The surface this nanobody covers is formed by two helical stretches and a short piece of strand on its target, a plasmid stabilization protein from Pseudomonadota. It mixes hydrophobic side chains with acidic ones. Every structure and every effect on binding described here is computed, with nothing measured.

The target sequence is: MTRIELAPAFVEDFDRILDHLARHEVENPGQRLGEIIAAVEILEQNPLIGRPVANSKRELVIGRRSHGYVALYRYVHEIDTVFVLAIRSRREAGYSERDSAG

The starting nanobody is: EVQLVESGGGLVQPGGSLRLSCAASGSFKNVLLEAWYRQAPGKGRELVAGILSGRLQLYADSVKGRFTISRDNAKNTLYLQMNSLRPEDTAVYYCAFVFDLEAYNEDGGYWGQGTLVTVSS

Structure prediction before any mutation:
């Protein structure tokens, strides 16, 4: 089964998203978190599911438009490993160049 | 309902070790994230380590390789083993459990009251 590695930049992004959810600014924060977790788990079964972007990276869209996220990742087939590099809400889509430097 | 109680904090010298415990009461088979956060004086809260869906471990860059998160299912207890402690690790440490709570709980997670870790000569 394909391995998932969560990069430090993803962990920082994830914490920011959790902080946003914890402030009770959104409905059903647990459901939102569940969507992110489910999307990361999909990559174990379907590492090529995201659309290709520059520098051998891929984007996976998570959730509905107004409440969704985009995950940036790279699949390295030689070691059958997905490196999840960043995650942003769709409103801040466009990934920081610093966040993608993984 | 879930109730979280942290313990294991204290004063330790640089290079020392501590193990934090977070005892959870209640059923939590559907926990999405079990996590340790910390908050240093005058700073915001940061995620230190977590377990996603009971299997995917994550660590902040500042603690990777020094801290280990684990869980004892029989005791319903989440642990944080902290080795090679540094003064910048000084903070109040909190555990948090985030559930998929559609039918029974509208909150996204539960927090403990925190345990203080001080790393100082």
């Amino acid at each position: 089964m394909t391995r998932i590695e969560l990069a430090p930049a993803f962990v920082e992004d994830f914490d920011r998203i959790l902080d946003h959810l914890a402030r009770h600014e959104v409905e059903n924060p647990g459901q939102r978190l569940g969507e992110i977790i489910a999307a990361v788990e999909i990559l174990e079964q379907n590492p090529l599911i995201g659309r290709p972007v520059a520098n051998s990276k891929r984007e996976l869209v998570i959730g509905r438009r107004s409440h969704g996220y985009v995950a940036l990742y790279r699949y390295v087939h030689e070691i059958d490993t997905v490196f999840v590099l960043a995650i942003r809400s769709r409103r801040e889509a466009g990934y920081s160049e610093r966040d993608s430097a993984g | 309902e879930v109730q979280l109680v942290e313990s294991g904090g204290g004063l330790v010298q640089p290079g020392g070790s501590l193990r934090l415990s977070c005892a959870a009461s209640g059923s939590f088979k559907n926990v999405l994230l079990e996590a340790w956060y910390r908050q240093a004086p005058g700073k915001g809260r940061e995620l230190v380590a977590g377990i996603l869906s009971g299997r995917l471990q994550l660590y902040a860059d500042s603690v990777k390789g020094r801290f280990t998160i684990s869980r004892d299912n029989a005791k319903n207890t989440l642990y944080l083993q902290m080795n090679s402690l540094r003064p910048e690790d000084t903070a109040v440490y909190y555990c948090a459990f985030v559930f998929d709570l559609e039918a029974y709980n509208e909150d996204g997670g539960y927090w403990g009251q925190g345990t203080l870790v001080t790393v100082s000569s």

Residues are numbered sequentially along each chain, without an antibody numbering scheme. At the outset, binder L32 in CDR1 lies against target G30, L33 and I37. In CDR2, L52 covers target F14 and I37, L58 covers L6 and V11, and R55 forms salt bridges with E41 and E44. Each trial applies one or more replacements to the best design so far, called the parent sequence.

The first trial combines L52F in CDR2 with E102Q in CDR3 and ranks lower than the parent sequence. No reliable pose emerges. Binder L52 sits against target F14 and I37, whereas E102 has no lasting contact, so crowding by the larger ring is a plausible but untested explanation.

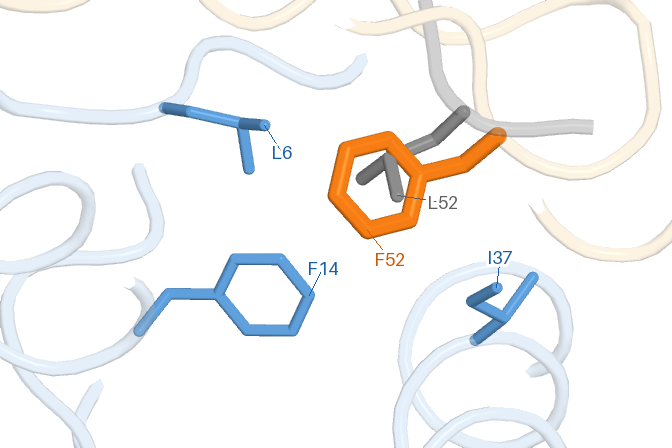
Binder L52F is shown beside target L6, F14 and I37, with the old side chain gray, the new one orange and the target's residues blue. Each close-up shows one of several predicted models, with close polar atoms joined by dashes; the text goes by what most predictions agree on, which may be fewer bonds.

R55S in CDR2, together with Y104D in CDR3, is expected to hurt, and the binder cannot be placed with confidence. Serine has neither the charge nor the reach to replace arginine's salt bridges to target E41 and E44. Binder Y104 has no steady partner, though its replacement adds negative charge and may share the blame.

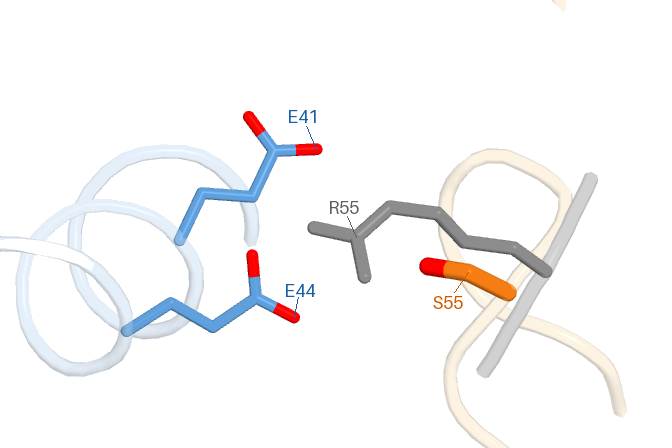
Binder R55S is shown with target E41 and E44.

With S53W, Q57F and Y59F in CDR2 and E102S in CDR3, the design ranks lower and its pose is uncertain. The three original CDR2 residues only graze the target. Tryptophan may be too bulky where binder S53 approaches target I37 and E41, but the replacements cannot be judged separately.

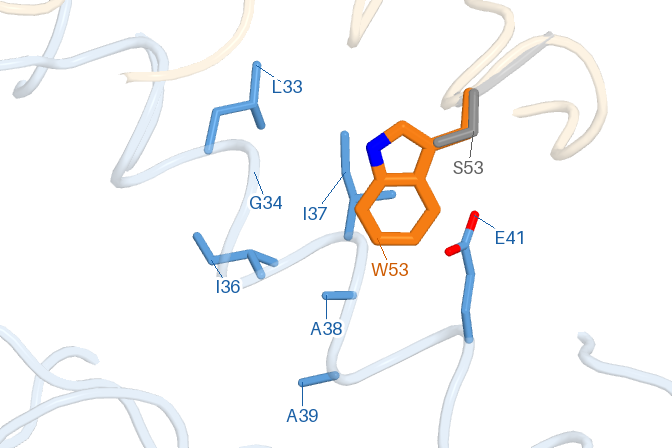
Binder S53W, overlaid on the parent's pose, is shown near target G34, I37, A38 and E41.

S53N alone ranks higher. Where serine just brushes the target, asparagine rests against I37 and hydrogen-bonds to E41, and binder Y104 picks up a contact with target P29. A slightly longer neutral side chain, able to donate a hydrogen bond, appears to suit this border between hydrophobic and acidic surface. The variant becomes the parent sequence.

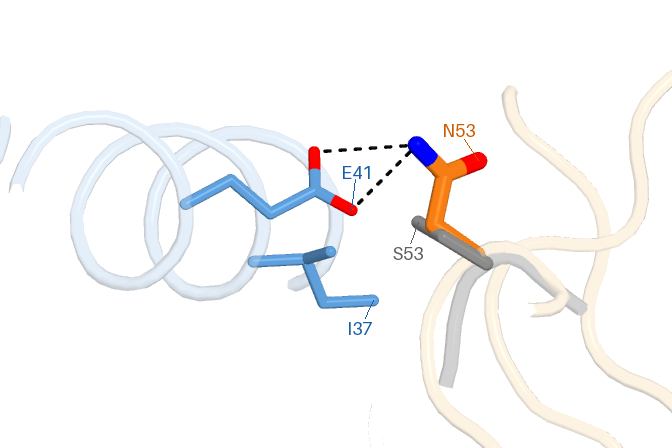
Binder S53N is shown with target I37 and E41.

The CDR2 replacement Q57T leaves the ranking essentially unchanged. Glutamine and threonine both merely skim target L6, so there seems little to gain or lose. The parent sequence stays as it is.

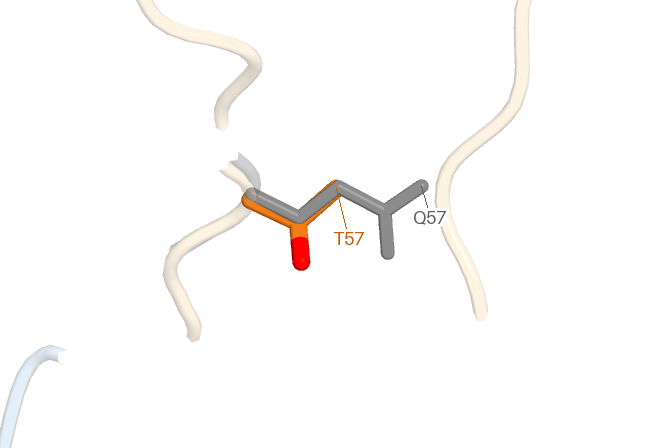
Binder Q57T is shown, with no target residue near enough to draw.

When Q57T is paired with V98L in CDR3, the design ranks higher, and both are kept. Since Q57T alone makes no difference, the gain points to V98L, yet leucine gives up valine's contact with target L33. The effect may be indirect: binder L32, R55 and F99 gain packing on target G30, E41 and L18, respectively. Meanwhile binder L33 leaves target F14, and framework L47 loses a backbone hydrogen bond to target D15.

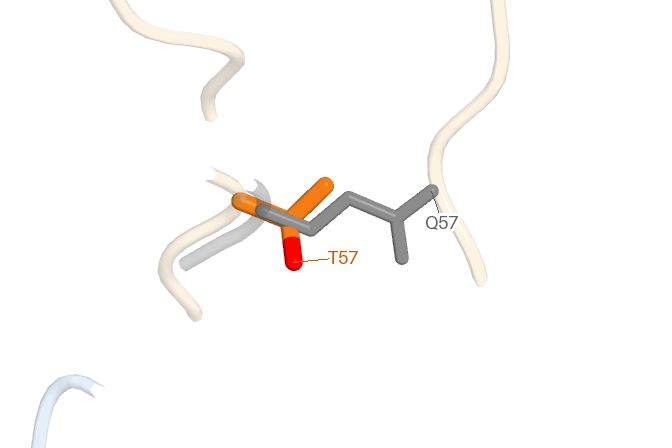
Binder Q57T is shown for the paired variant, with no target residue within drawing range.

A trial of L32P in CDR1, Y59I in CDR2, and F99L and L101W in CDR3 ranks far lower. The new tryptophan lies along target G30, L33, G34 and I37, with a backbone hydrogen bond to G30. However, proline retains almost none of binder L32's packing, and L99 loses phenylalanine's contacts with target L18, L21, P29, G30 and L33. Position 59 remains peripheral. The losses probably outweigh the one enlarged contact.

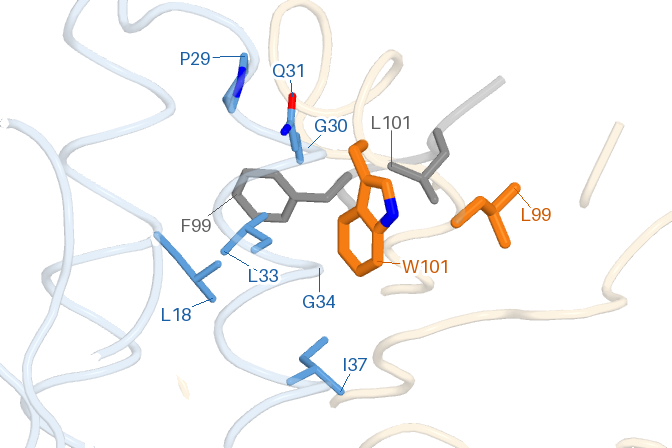
Binder L101W and F99L are shown with target L18, P29, G30, L33, G34 and I37.

The CDR3 replacements D100E, L101Y, E102N and G108Y are together expected to help, and all are carried forward. Binder Y108 spreads over target P29, G30 and L33, where glycine offers nothing, and the longer E100 reaches target G30. Y101 touches more lightly than the leucine it replaces, and N102 stays clear. Binder L47 and L98 restore earlier contacts, while binder L33 and F99 leave target L18. An aromatic ring suits this nonpolar patch, although Y108's share of the gain is not isolated.

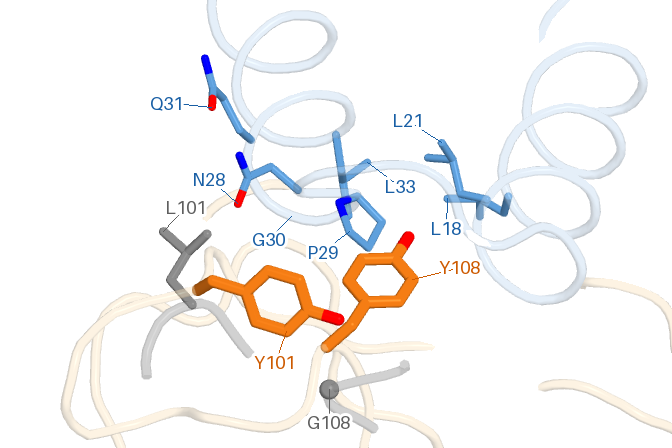
Binder G108Y and L101Y are shown with target L18, L21, N28, P29, G30 and L33.

N53K in CDR2 ranks lower. Lysine keeps the packing on target I37 and E41 and turns the hydrogen bond to E41 into a salt bridge, so the contacts do not explain the decline. Restraining a long, flexible side chain and stripping water from its charge may cost more than the ion pair returns.

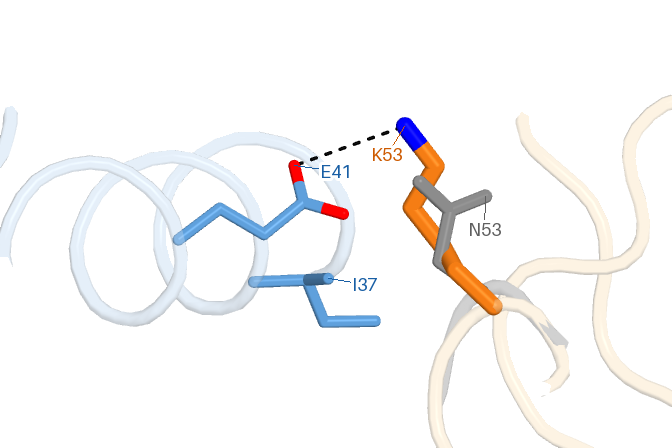
Binder N53K is shown with target I37 and E41.

Combining N30G in CDR1, R55K in CDR2, and L98Y and G109Q in CDR3 gives a design that ranks higher and becomes the parent sequence. Binder Y98 spans target L18 and L33, where leucine reaches only L33. K55 keeps the salt bridge to target E44 but not to E41, Q109 brushes target A22, and position 30 has no steady contact. Binder L33 regains target F14 and L18, and L52 adds target L6. Fuller coverage of the hydrophobic surface is a likely reason, though no single replacement can claim it.

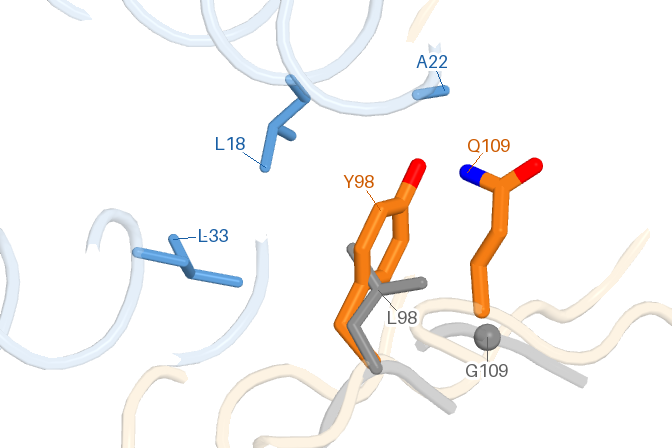
Binder L98Y and G109Q are shown with target L18, A22 and L33.

L32A and L33F in CDR1, with L58E in CDR2 and Y108L in CDR3, are expected to hurt greatly. No dependable pose remains. All four alter residues that pack in the parent sequence, where binder Y108 now covers target L21, A22, P29, G30 and L33 and hydrogen-bonds to the backbone of L18. Leucine cannot supply that bond, and E58 would bring a charge against target L6, V11 and F14.

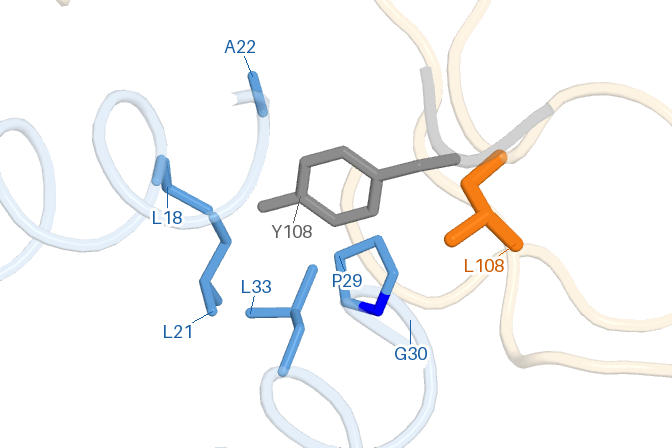
Binder Y108L, overlaid on the parent's pose, is shown with target L18, L21, A22, P29, G30 and L33.

On its own, L32T in CDR1 ranks lower. Binder L32 fits against target G30, L33 and G34, where the glycines leave the helix backbone exposed. The shorter, more polar threonine only grazes target L33, G34 and I37. Although binder N53 gains target I37, L52 loses L6 and Y108 loses L21 and A22, suggesting that this leucine helps seat all three loops.

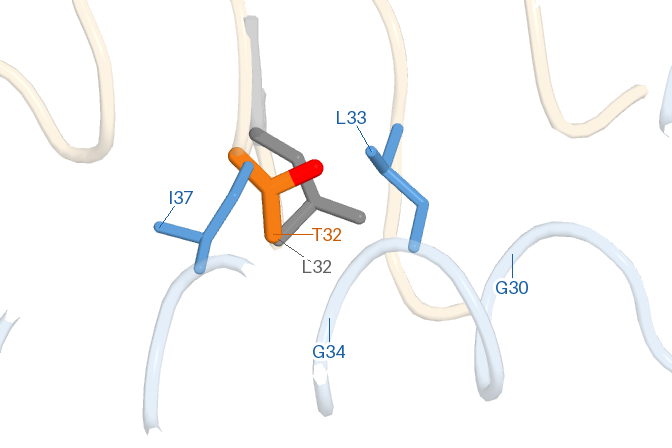
Binder L32T is shown with target G30, L33, G34 and I37.

The set of L32R in CDR1, N53L and K55Y in CDR2, and Y98D in CDR3 ranks much lower, without a trustworthy pose. It puts charges at two hydrophobic contacts and removes the groups that bond to target E41 and E44. Any of these mismatches could contribute.

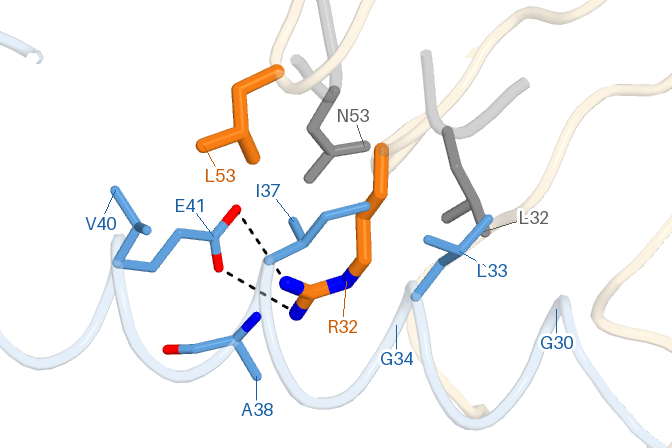
Binder L32R and N53L are shown with target G30, L33, G34, I37 and E41.

K55L in CDR2, joined by F99S, Y108A and Q109M in CDR3, is expected to hurt badly, and the modelled complex is again unreliable. Binder F99 and Q109 make only light contact in the parent sequence. The likelier causes are the lost salt bridge to target E44 and the removal of binder Y108's ring.

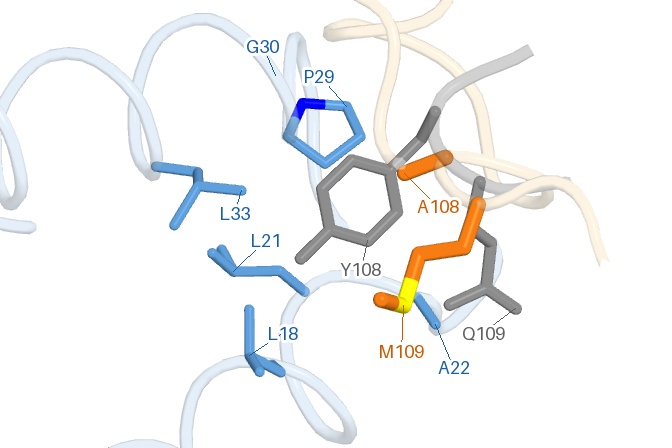
Binder Y108A and Q109M, overlaid on the parent's pose, are shown with target L18, L21, A22, P29, G30 and L33.

A variant bearing L56I and L58S in CDR2 and E100Q and A103P in CDR3 ranks far lower. Binder I56 adds target L6 to the existing contact with I4, but S58 keeps only L6, leaving V11 and F14. Q100 gives up most of glutamate's packing on target G30 and Q31, and position 103 stays off the surface. Binder Y101 gains target N28, while L32 and Y108 shed contacts. Shrinking the hydrophobic side chain at 58 plausibly loosens the wider fit.

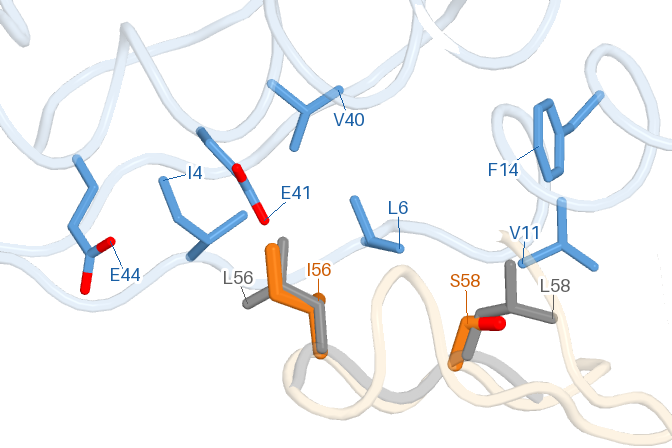
Binder L56I and L58S are shown with target I4, L6, V11 and F14.

Pairing L32W in CDR1 with Y59N in CDR2 sends the ranking far lower and leaves the pose unresolved. Binder Y59 scarcely meets target V11, so suspicion falls mainly on tryptophan, which may not fit in leucine's place against target G30, L33 and G34.

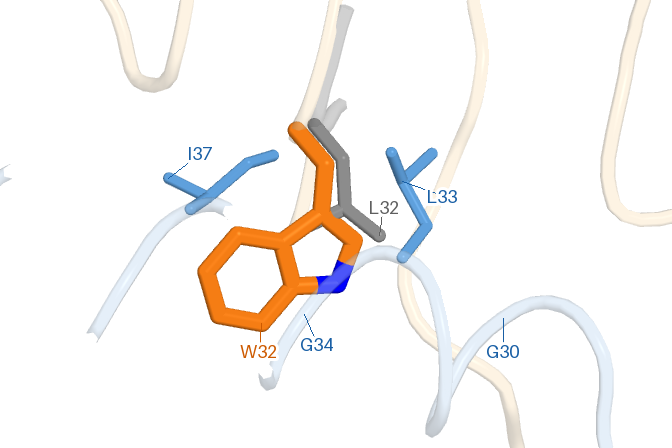
Binder L32W is shown with target G30, L33, G34 and I37.

L32F alone ranks far lower. The ring packs on target L33 and I37 instead of G30, L33 and G34, and the binder shifts. As with threonine, binder L52 loses target L6 and Y108 loses L21 and A22. Hydrophobicity is evidently not enough here, and leucine's size and shape seem to matter.

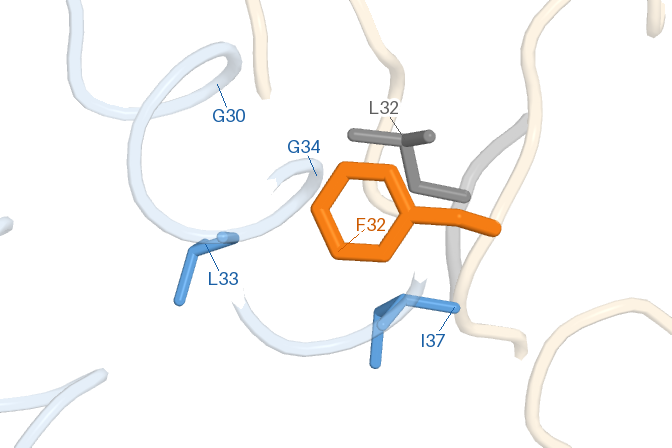
Binder L32F is shown with target G30, L33, G34 and I37.

The best design overall comes from the trial that introduces N30G, R55K, L98Y and G109Q, and it also carries S53N, Q57T, D100E, L101Y, E102N and G108Y. It ranks far higher than the starting nanobody, and its interface is predicted with confidence.

Its sequence is: EVQLVESGGGLVQPGGSLRLSCAASGSFKGVLLEAWYRQAPGKGRELVAGILNGKLTLYADSVKGRFTISRDNAKNTLYLQMNSLRPEDTAVYYCAFYFEYNAYNEDYQYWGQGTLVTVSS

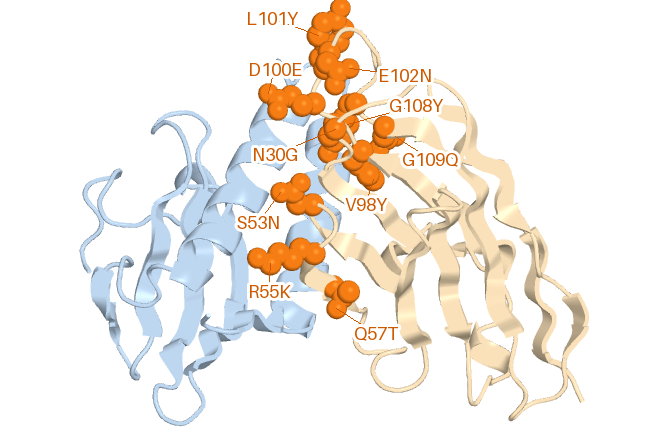
The whole final complex is shown, with the target pale blue, the binder pale orange and the side chains that differ from the start as orange spheres.

For this target, the predictions favor a well-fitted hydrophobic center with polar partners at its edge. The clearest preference is for leucine at binder position 32, against target G30, L33 and G34. Binder leucines 33, 52, 56 and 58 cover the patch formed by target I4, L6, V11, F14, L18 and I37. Tyrosines at binder 98 and 108 extend the coverage toward target L21, A22 and P29, and E100 rests on G30 and Q31, though these residues are tested only in combination. At the acidic edge, the models favor a neutral asparagine at binder 53 facing target E41 and a positive side chain at 55 facing E44. They argue against smaller or aromatic residues at 32 and against lysine at 53. Less directly, they also discourage polar residues at 58, removal of the charge at 55 and loss of the ring at 108.